The target is a CheW-like domain-containing protein from Wolinella succinogenes.

Target sequence: MKSLHGELSDSKRYLFFFLEGERFGMDISFVQEIVRFQNCIPLPKAPDYFLGMMNLRGKNIPILHLAKRLGFSHEALHDHPVVILAKLQGKEAGLLVDRVDEVGGVGEEILSQGTIHSLCETFTQGIAKDQHLQKAVILLKTEALLEDLALDTKQTTSPL

Starting nanobody, numbered sequentially along its chain: QVQLVESGGGLVQPRGSLRLSCAASGFYSGIILFSWYRQAPGKEREMVSTIILIDDTKNYSDSVKGRFTISRDNAKNTVYLHMNSLKPEDTAVYYCNAVLGKREPWGQGTQVTVSS

Structure prediction before any mutation:
């Protein structure tokens, strides 16, 4: 896993998106595609941040309610939520988000990490400034999120 | 794989208008967004505008807001940049870019020259 400081200063590109009014970024290299959220089949006994399995062109993809996973208080679905299909080393999941915004780079870290929620520190790298729009963004540790998801699905016997 | 071909550049007078086109061909399933970038002589390539394909969310750099409009024709797999109120400072090679996960193909660019 690459160091946070080295990654933030390079030409690394991020997909920017929103959760509960907060702007987030994830490394675009994890992103396979963006699709509309569709009904999914719930998983019995799964944590509440697992919405279930969504069928996408014959493939069943586990869908994570990202705001809930990060510790936001309420799960209000937007009118037209989207799913970011993310993949790392054969692990694949859909991340439910409110909407996507842009792709771009980030500058140096502006703030100390972890000031939003204690759970976010597990899955966040820190806060940086978007180079194009000059707005603050919370950077995800996408690899940690996907690795944790594999452990959760294994405990819930999620089919893939 | 995906090929992007820009067209519509040329010489234009100040305060004039121009429409750039970017045609996508080849295998293009899973494109997340299209962007226009530009590069003036001696300067770094900079973002001009983006359009997210899932919902047509559009972004513009501050230098072009209110003057440029990005749009697309999904049936033709074509993205447009409508440039109005052109200034000499808009003189650059304009590049189309697409993002497909890890891949970000670029077009060869089209020259826009605004006479001073």
């Amino acid at each position: 896993m690459k160091s946070l400081h080295g990654e933030l200063s390079d030409s690394k590109r991020y997909l920017f998106f929103f959760l509960e009014g907060e702007r987030f970024g994830m490394d675009i290299s994890f992103v396979q595609e963006i699709v509309r959220f569709q009904n999914c089949i719930p998983l019995p006994k799964a944590p509440d941040y697992f919405l279930g399995m969504m069928n996408l062109r014959g493939k069943n993809i586990p869908i994570l309610h990202l705001a809930k996973r990060l510790g936001f208080s309420h799960e209000a679905l937007h009118d037209h939520p989207v799913v970011i299909l993310a993949k790392l080393q054969g692990k694949e999941a859909g991340l439910l988000v409110d909407r996507v915004d842009e792709v771009g780079g980030v500058g140096e870290e502006i703030l100390s990490q972890g000031t939003i929620h204690s759970l976010c520190e597990t899955f966040t790298q820190g806060i940086a400034k978007d180079q194009h729009l000059q707005k603050a963004v919370i950077l995800l540790k996408t690899e940690a999120l996907l690795e944790d998801l594999a452990l959760d699905t294994k405990q819930t016997t999620s089919p893939l | 794989q995906v090929q992007l071909v820009e067209s519509g550049g040329g010489l234009v007078q100040p305060r004039g208008s121009l429409r750039l086109s970017c045609a996508a061909s080849g295998f293009y399933s899973g494109i997340i967004l299209f962007s226009w970038y530009r590069q003036a002589p001696g300067k770094e390539r900079e973002m001009v505008s983006t359009i997210i394909l899932i919902d047509d969310t559009k972004n513009y750099s501050d230098s072009v807001k209110g003057r440029f409009t990005i749009s697309r024709d999904n049936a033709k797999n074509t993205v447009y940049l409508h440039m109005n109120s052109l200034k000499p400072e808009d003189t650059a090679v304009y590049y189309c870019n697409a993002v497909l996960g890890k891949r970000e193909p670029w077009g060869q660019g089209t020259q826009v020259t605004v006479s001073s």

Every structure here, and every gain, loss or lack of change in affinity, is a computed prediction rather than a measurement.

The first design carries I52M+V99I, and predicted affinity increases over the starting nanobody. In CDR2, methionine keeps the isoleucine's contacts with target V100 and D101 and also reaches E102. In CDR3, I99 still rests on target I28 and adds V103. Longer hydrophobic side chains plausibly cover this surface better, although the pose shifts too and neither mutation can be credited alone. This design becomes the reference, on which new mutations are made and judged.

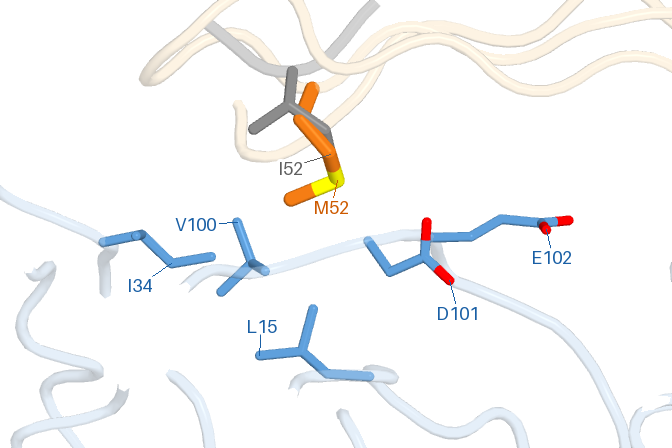
I52M near target L15, I34, V100, D101 and E102, with the old side chain gray, the new one orange and target residues blue. Throughout, dashed lines are the polar contacts of just the one model drawn; only those that persist from model to model count as bonds in the text.

With L53M+K102R, predicted affinity is essentially unchanged. Binder position 53 has no stable target contact with either side chain. Binder K102 lies against target S29, whereas arginine only grazes target L8, S29 and Q32. The positive charge is conserved and no firm contact is added, so the reference stays as it is.

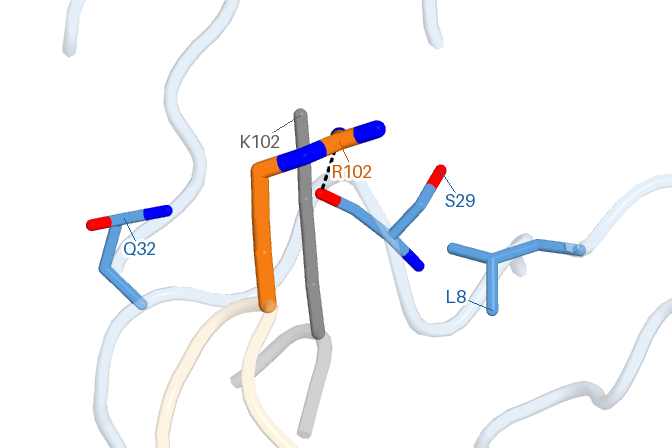
K102R beside target L8, S29 and Q32.

T57I+E104P is strongly disfavored by the calculation. In the reference, binder T57 touches target D101, and binder E104 forms a salt bridge with target R13. The mutant cannot be placed reliably, so its contacts are unknown. Proline removes the negative charge and restricts the CDR3 backbone, a plausible cause, though T57I may contribute.

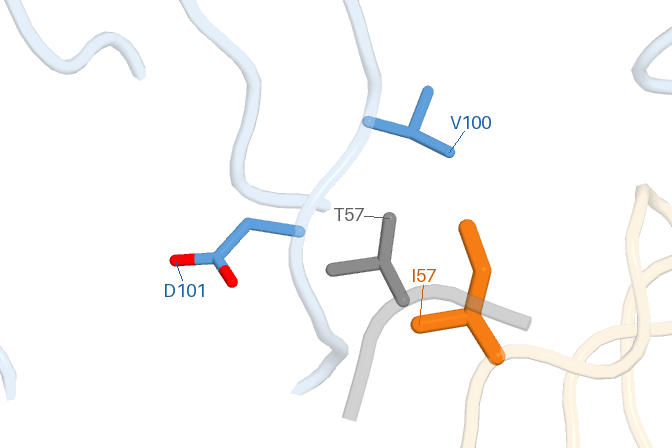
T57I with target V100 and D101.

L33D+T57L leaves predicted affinity about where it was. Binder L33 sits against target E102 and V103, but aspartate only brushes V103. Leucine at 57 likewise makes only glancing contact with target V100 and D101. As the pose shifts, binder D55 gains a salt bridge to target R36, while binder I54 loses its backbone hydrogen bond to that residue. Gains and losses may cancel, and neither mutation is kept.

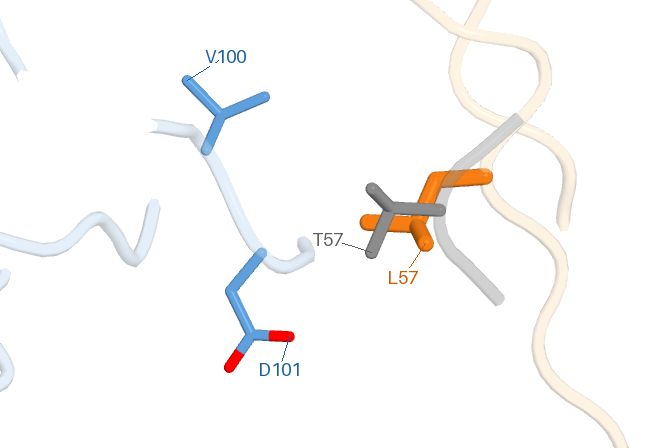
T57L next to target V100 and D101.

For D55E+N59I, predicted affinity decreases sharply. Binder D55 has only a marginal contact with target R36, but binder N59 hydrogen-bonds to target D101, including its backbone, and touches target L133. No dependable pose emerges for the mutant. An isoleucine side chain cannot make those hydrogen bonds, which suggests a cost at 59 without clearing D55E.

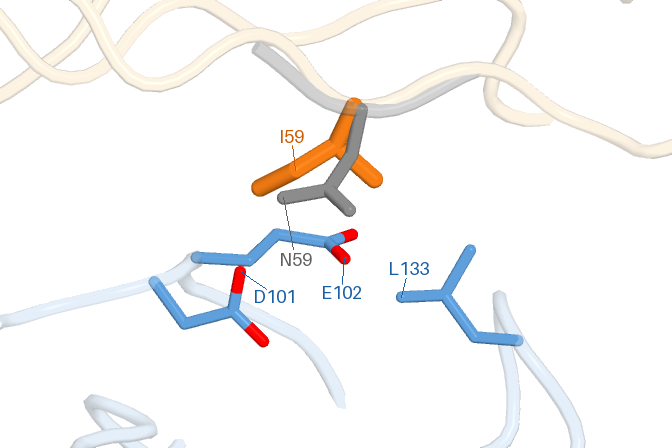
N59I, overlaid on the reference pose, with target D101, E102 and L133.

I54Y+E104Q is expected to hurt considerably. Binder I54 lies along target I34, V35 and R36 and makes a backbone hydrogen bond to R36. Tyrosine contacts target I34 and V82 and loses that bond, perhaps because its ring holds the loop away from the strand. Meanwhile, neutral Q104 makes a hydrogen bond to target R13 in place of the salt bridge. Either loss could matter.

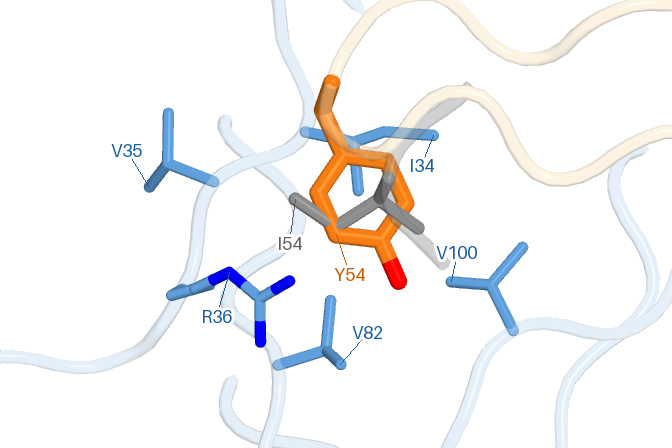
I54Y among target I34, V35, R36, V82 and V100.

T57K+I99L is favored by the calculation. Lysine preserves the threonine's contact with target D101 and adds a salt bridge to it, while leucine at 99 touches the same target residues as isoleucine, I28 and V103. The new charge pair is the more visible explanation, although the two mutations are not tested separately. Both enter the reference.

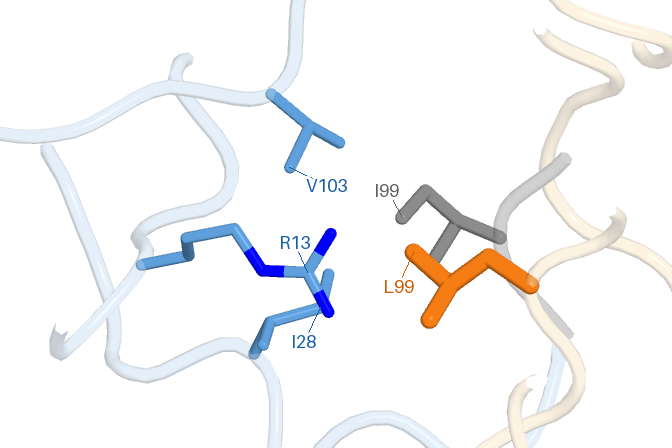
I99L with target R13, I28 and V103.

Predicted affinity is much lower with G30R+I32P. In the reference CDR1, G30 only skims target Q32 and E33, whereas binder I32 nestles against target V31 and I34. The calculation finds no reliable arrangement for the mutant. Proline could both remove this hydrophobic packing and distort the loop, so the pair says little about arginine at 30 by itself.

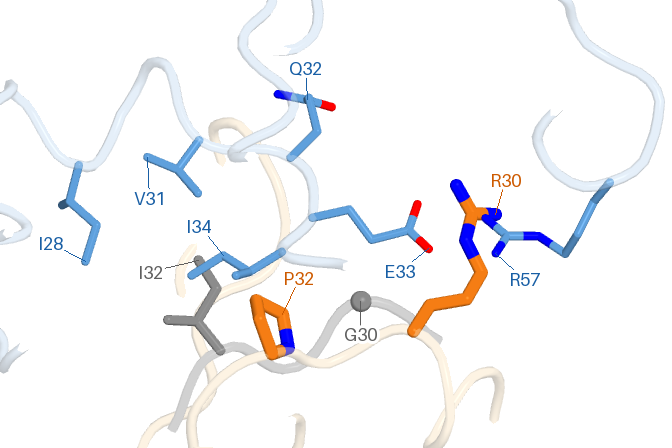
G30R+I32P near target I28, V31, Q32, E33, I34 and R57.

Next comes I32T+E104Y, for which predicted affinity decreases steeply. Threonine puts a smaller, polar side chain where isoleucine meets target V31 and I34, and tyrosine removes the charge that pairs with target R13. Two useful interactions are probably weakened together, but without a trustworthy mutant pose this remains an inference.

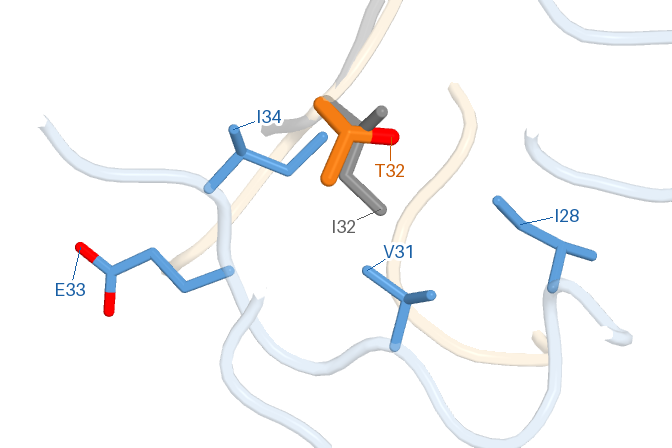
I32T beside target I28, V31, E33 and I34.

The calculation strongly disfavors I32L+D55K. Leucine keeps the hydrophobic character facing target V31 and I34 but branches at a different carbon. Binder D55 lightly touches target R36 and V100, so lysine there might be repelled by the arginine. The mutant's placement is again uncertain, and the effects of shape and charge cannot be separated.

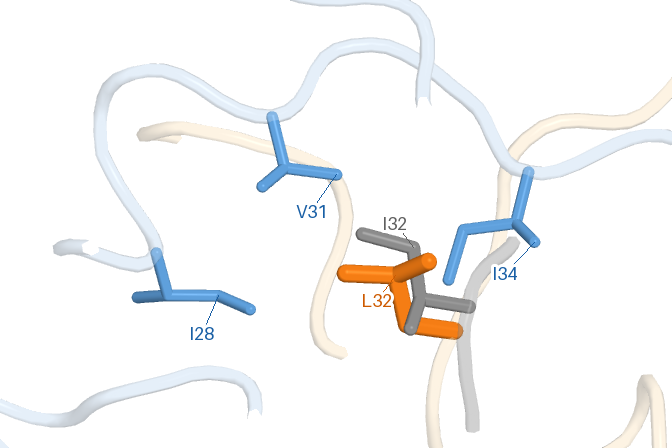
I32L with target I28, V31 and I34.

L33Q+D55N gives a far lower predicted affinity. Binder position 33 leaves target V103, and the glutamine lies against target I34, hydrogen-bonding to its backbone. Position 55 moves from the edge of target R36 and V100 to bond with the backbone of target V31. These bonds belong to a different pose, so they should not be read as additions to the existing interface.

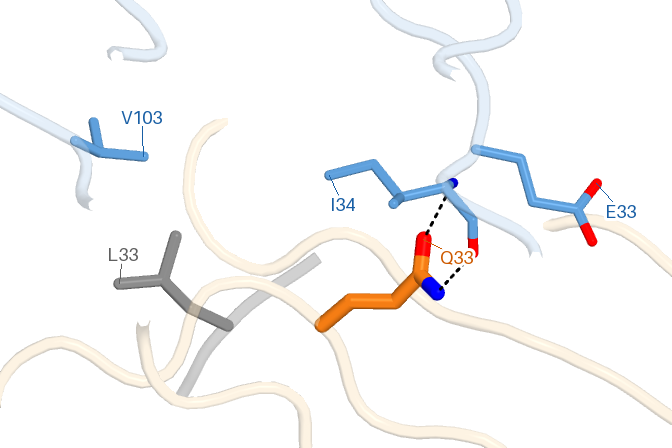
L33Q near target E33, I34 and V103.

S29G+E104T is expected to hurt. Glycine gives up the faint contacts of binder S29 with target E33 and R57, and may loosen CDR1. Threonine at 104 scarcely reaches target R13 and cannot form the salt bridge. Every replacement of binder E104 so far accompanies a decrease, which points to a role for its charge, although each comes with a second mutation.

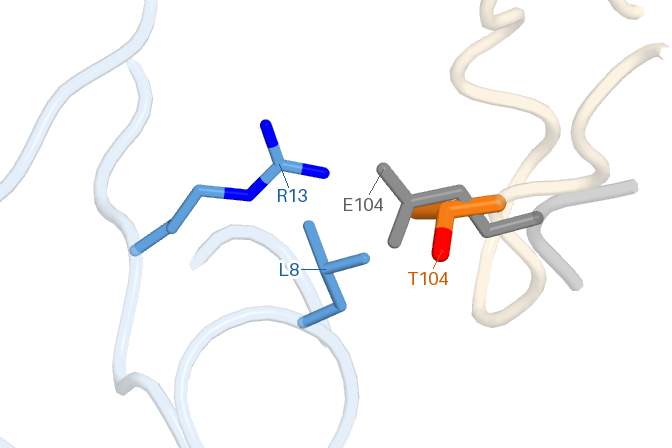
E104T alongside target L8 and R13.

With I32L+I54W, predicted affinity decreases greatly. Binder L32 adds target I28 and E33 to the existing contacts with V31 and I34, and binder W54 adds target V82 to I34, V35 and R36. However, the backbone hydrogen bond to R36 disappears, binder M52 leaves target V100, and binder L99 leaves target V103. The new side chains seem to gain local contact at the expense of the overall fit.

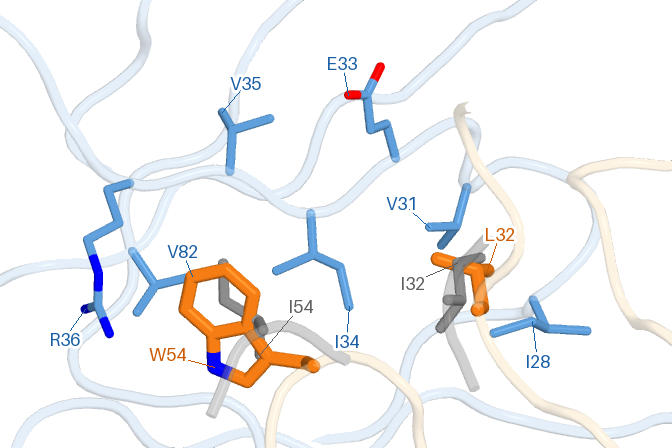
I32L+I54W among target I28, V31, E33, I34, V35, R36 and V82.

S29I+D55G is disfavored by the calculation. Isoleucine at 29 grazes target E33 and R57 just as serine does, and glycine at 55 retains only a slight contact with target R36. The clearer change is next door, where binder I54 loses both its packing against target V35 and its backbone bond to R36. A flexible glycine may support that part of CDR2 less well.

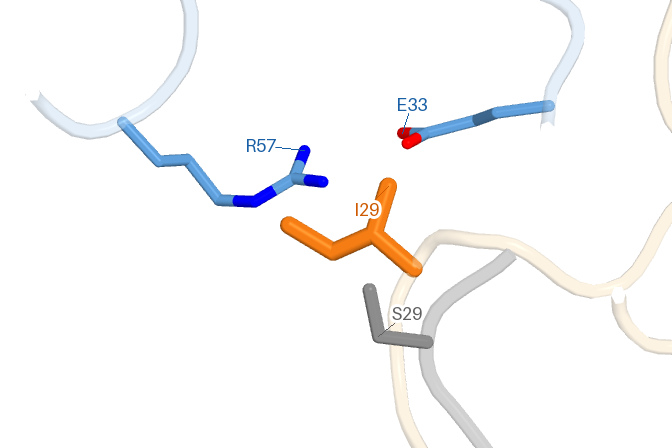
Binder S29I with target E33 and R57.

Predicted affinity is higher with G30R+R103S. Arginine at 30 turns the glycine's light touch on target E33 into real packing, though it also comes near the like charge of target R57. Binder position 103 has no consistent target contact before or after, so contacts cannot explain any contribution from it. Both mutations join the reference, and the result suggests that proline was the main problem in G30R+I32P.

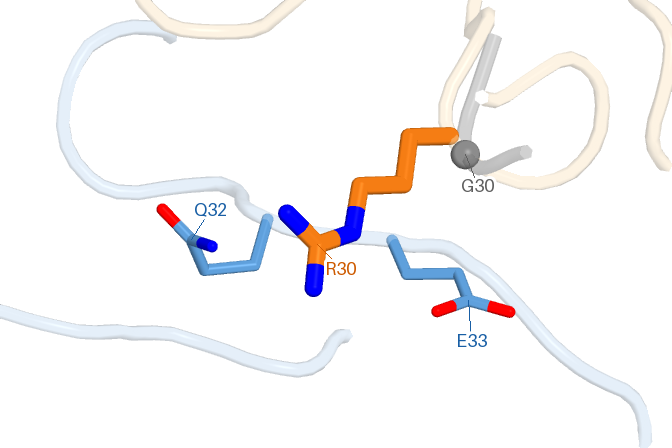
G30R beside target Q32 and E33.

Y28I+S29N is expected to help. Binder position 28 makes no lasting target contact in either form. At binder position 29, a serine that now hydrogen-bonds to target E33 gives way to an asparagine resting on target R57. The pose shifts, bringing binder R30 against target Q32 and binder M52 against target E102. The benefit may come from this broader resettling, and both mutations are carried into the reference.

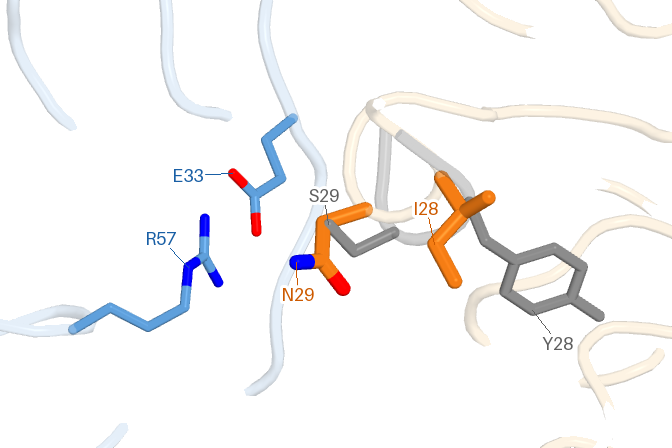
Binder Y28I+S29N with target E33 and R57.

For R30K+I54E, predicted affinity is much lower. Lysine hardly reaches target Q32, where arginine packs. Glutamate at 54 keeps contact with target I34, V82 and V100 but loses V35, R36 and the backbone hydrogen bond. An acid might seem a good partner for R36, yet no salt bridge appears, and its charge is probably poorly accommodated among the hydrophobic side chains. The reference is retained.

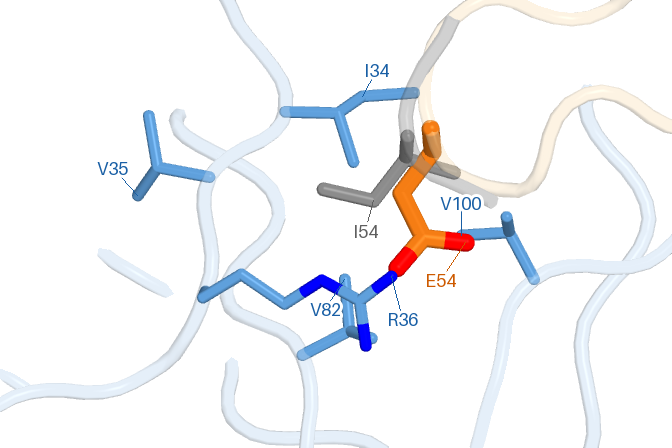
I54E among target I34, V35, R36, V82 and V100.

The best design overall is therefore Y28I+S29N+G30R+I52M+T57K+V99L+R103S. Its predicted affinity is far higher than that of the starting nanobody, and its interface is modelled with confidence.

Final sequence: QVQLVESGGGLVQPRGSLRLSCAASGFINRIILFSWYRQAPGKEREMVSTIMLIDDKKNYSDSVKGRFTISRDNAKNTVYLHMNSLKPEDTAVYYCNALLGKSEPWGQGTQVTVSS

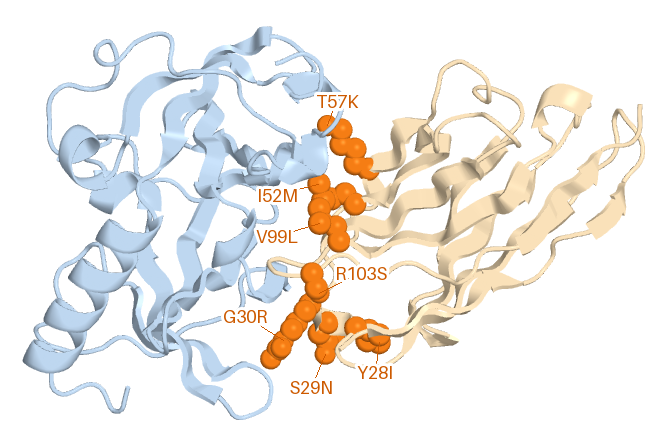
The final complex, with the target pale blue, the binder pale orange and side chains that differ from the start shown as orange spheres.

Against this target, the predictions favor medium-sized hydrophobic side chains laid over the exposed strands and the residues beside them. Binder I32 covers target I28, V31 and I34, binder M52 meets target V100 and E102, and binder L99 spans target I28 and V103. Binder I54 fits against target I34, V35, R36, V82 and V100, and makes a backbone hydrogen bond to R36 that none of its tested replacements keeps.

Around this core, the predictions favor complementary charges: lysine at binder 57 for target D101, and glutamate at binder 104 for target R13. Polar side chains complete the interface, with binder N29, R30 and K102 resting on target R57, Q32 and S29, respectively.

The calculations disfavor designs that put an aromatic or acidic residue at binder 54, remove the charge at 104, or replace binder I32, D55 or N59. Because mutations always come in pairs, these warnings are firmest where several designs agree, and weakest for N59. Extra bulk or new hydrogen bonds are not expected to help when they displace the core contacts.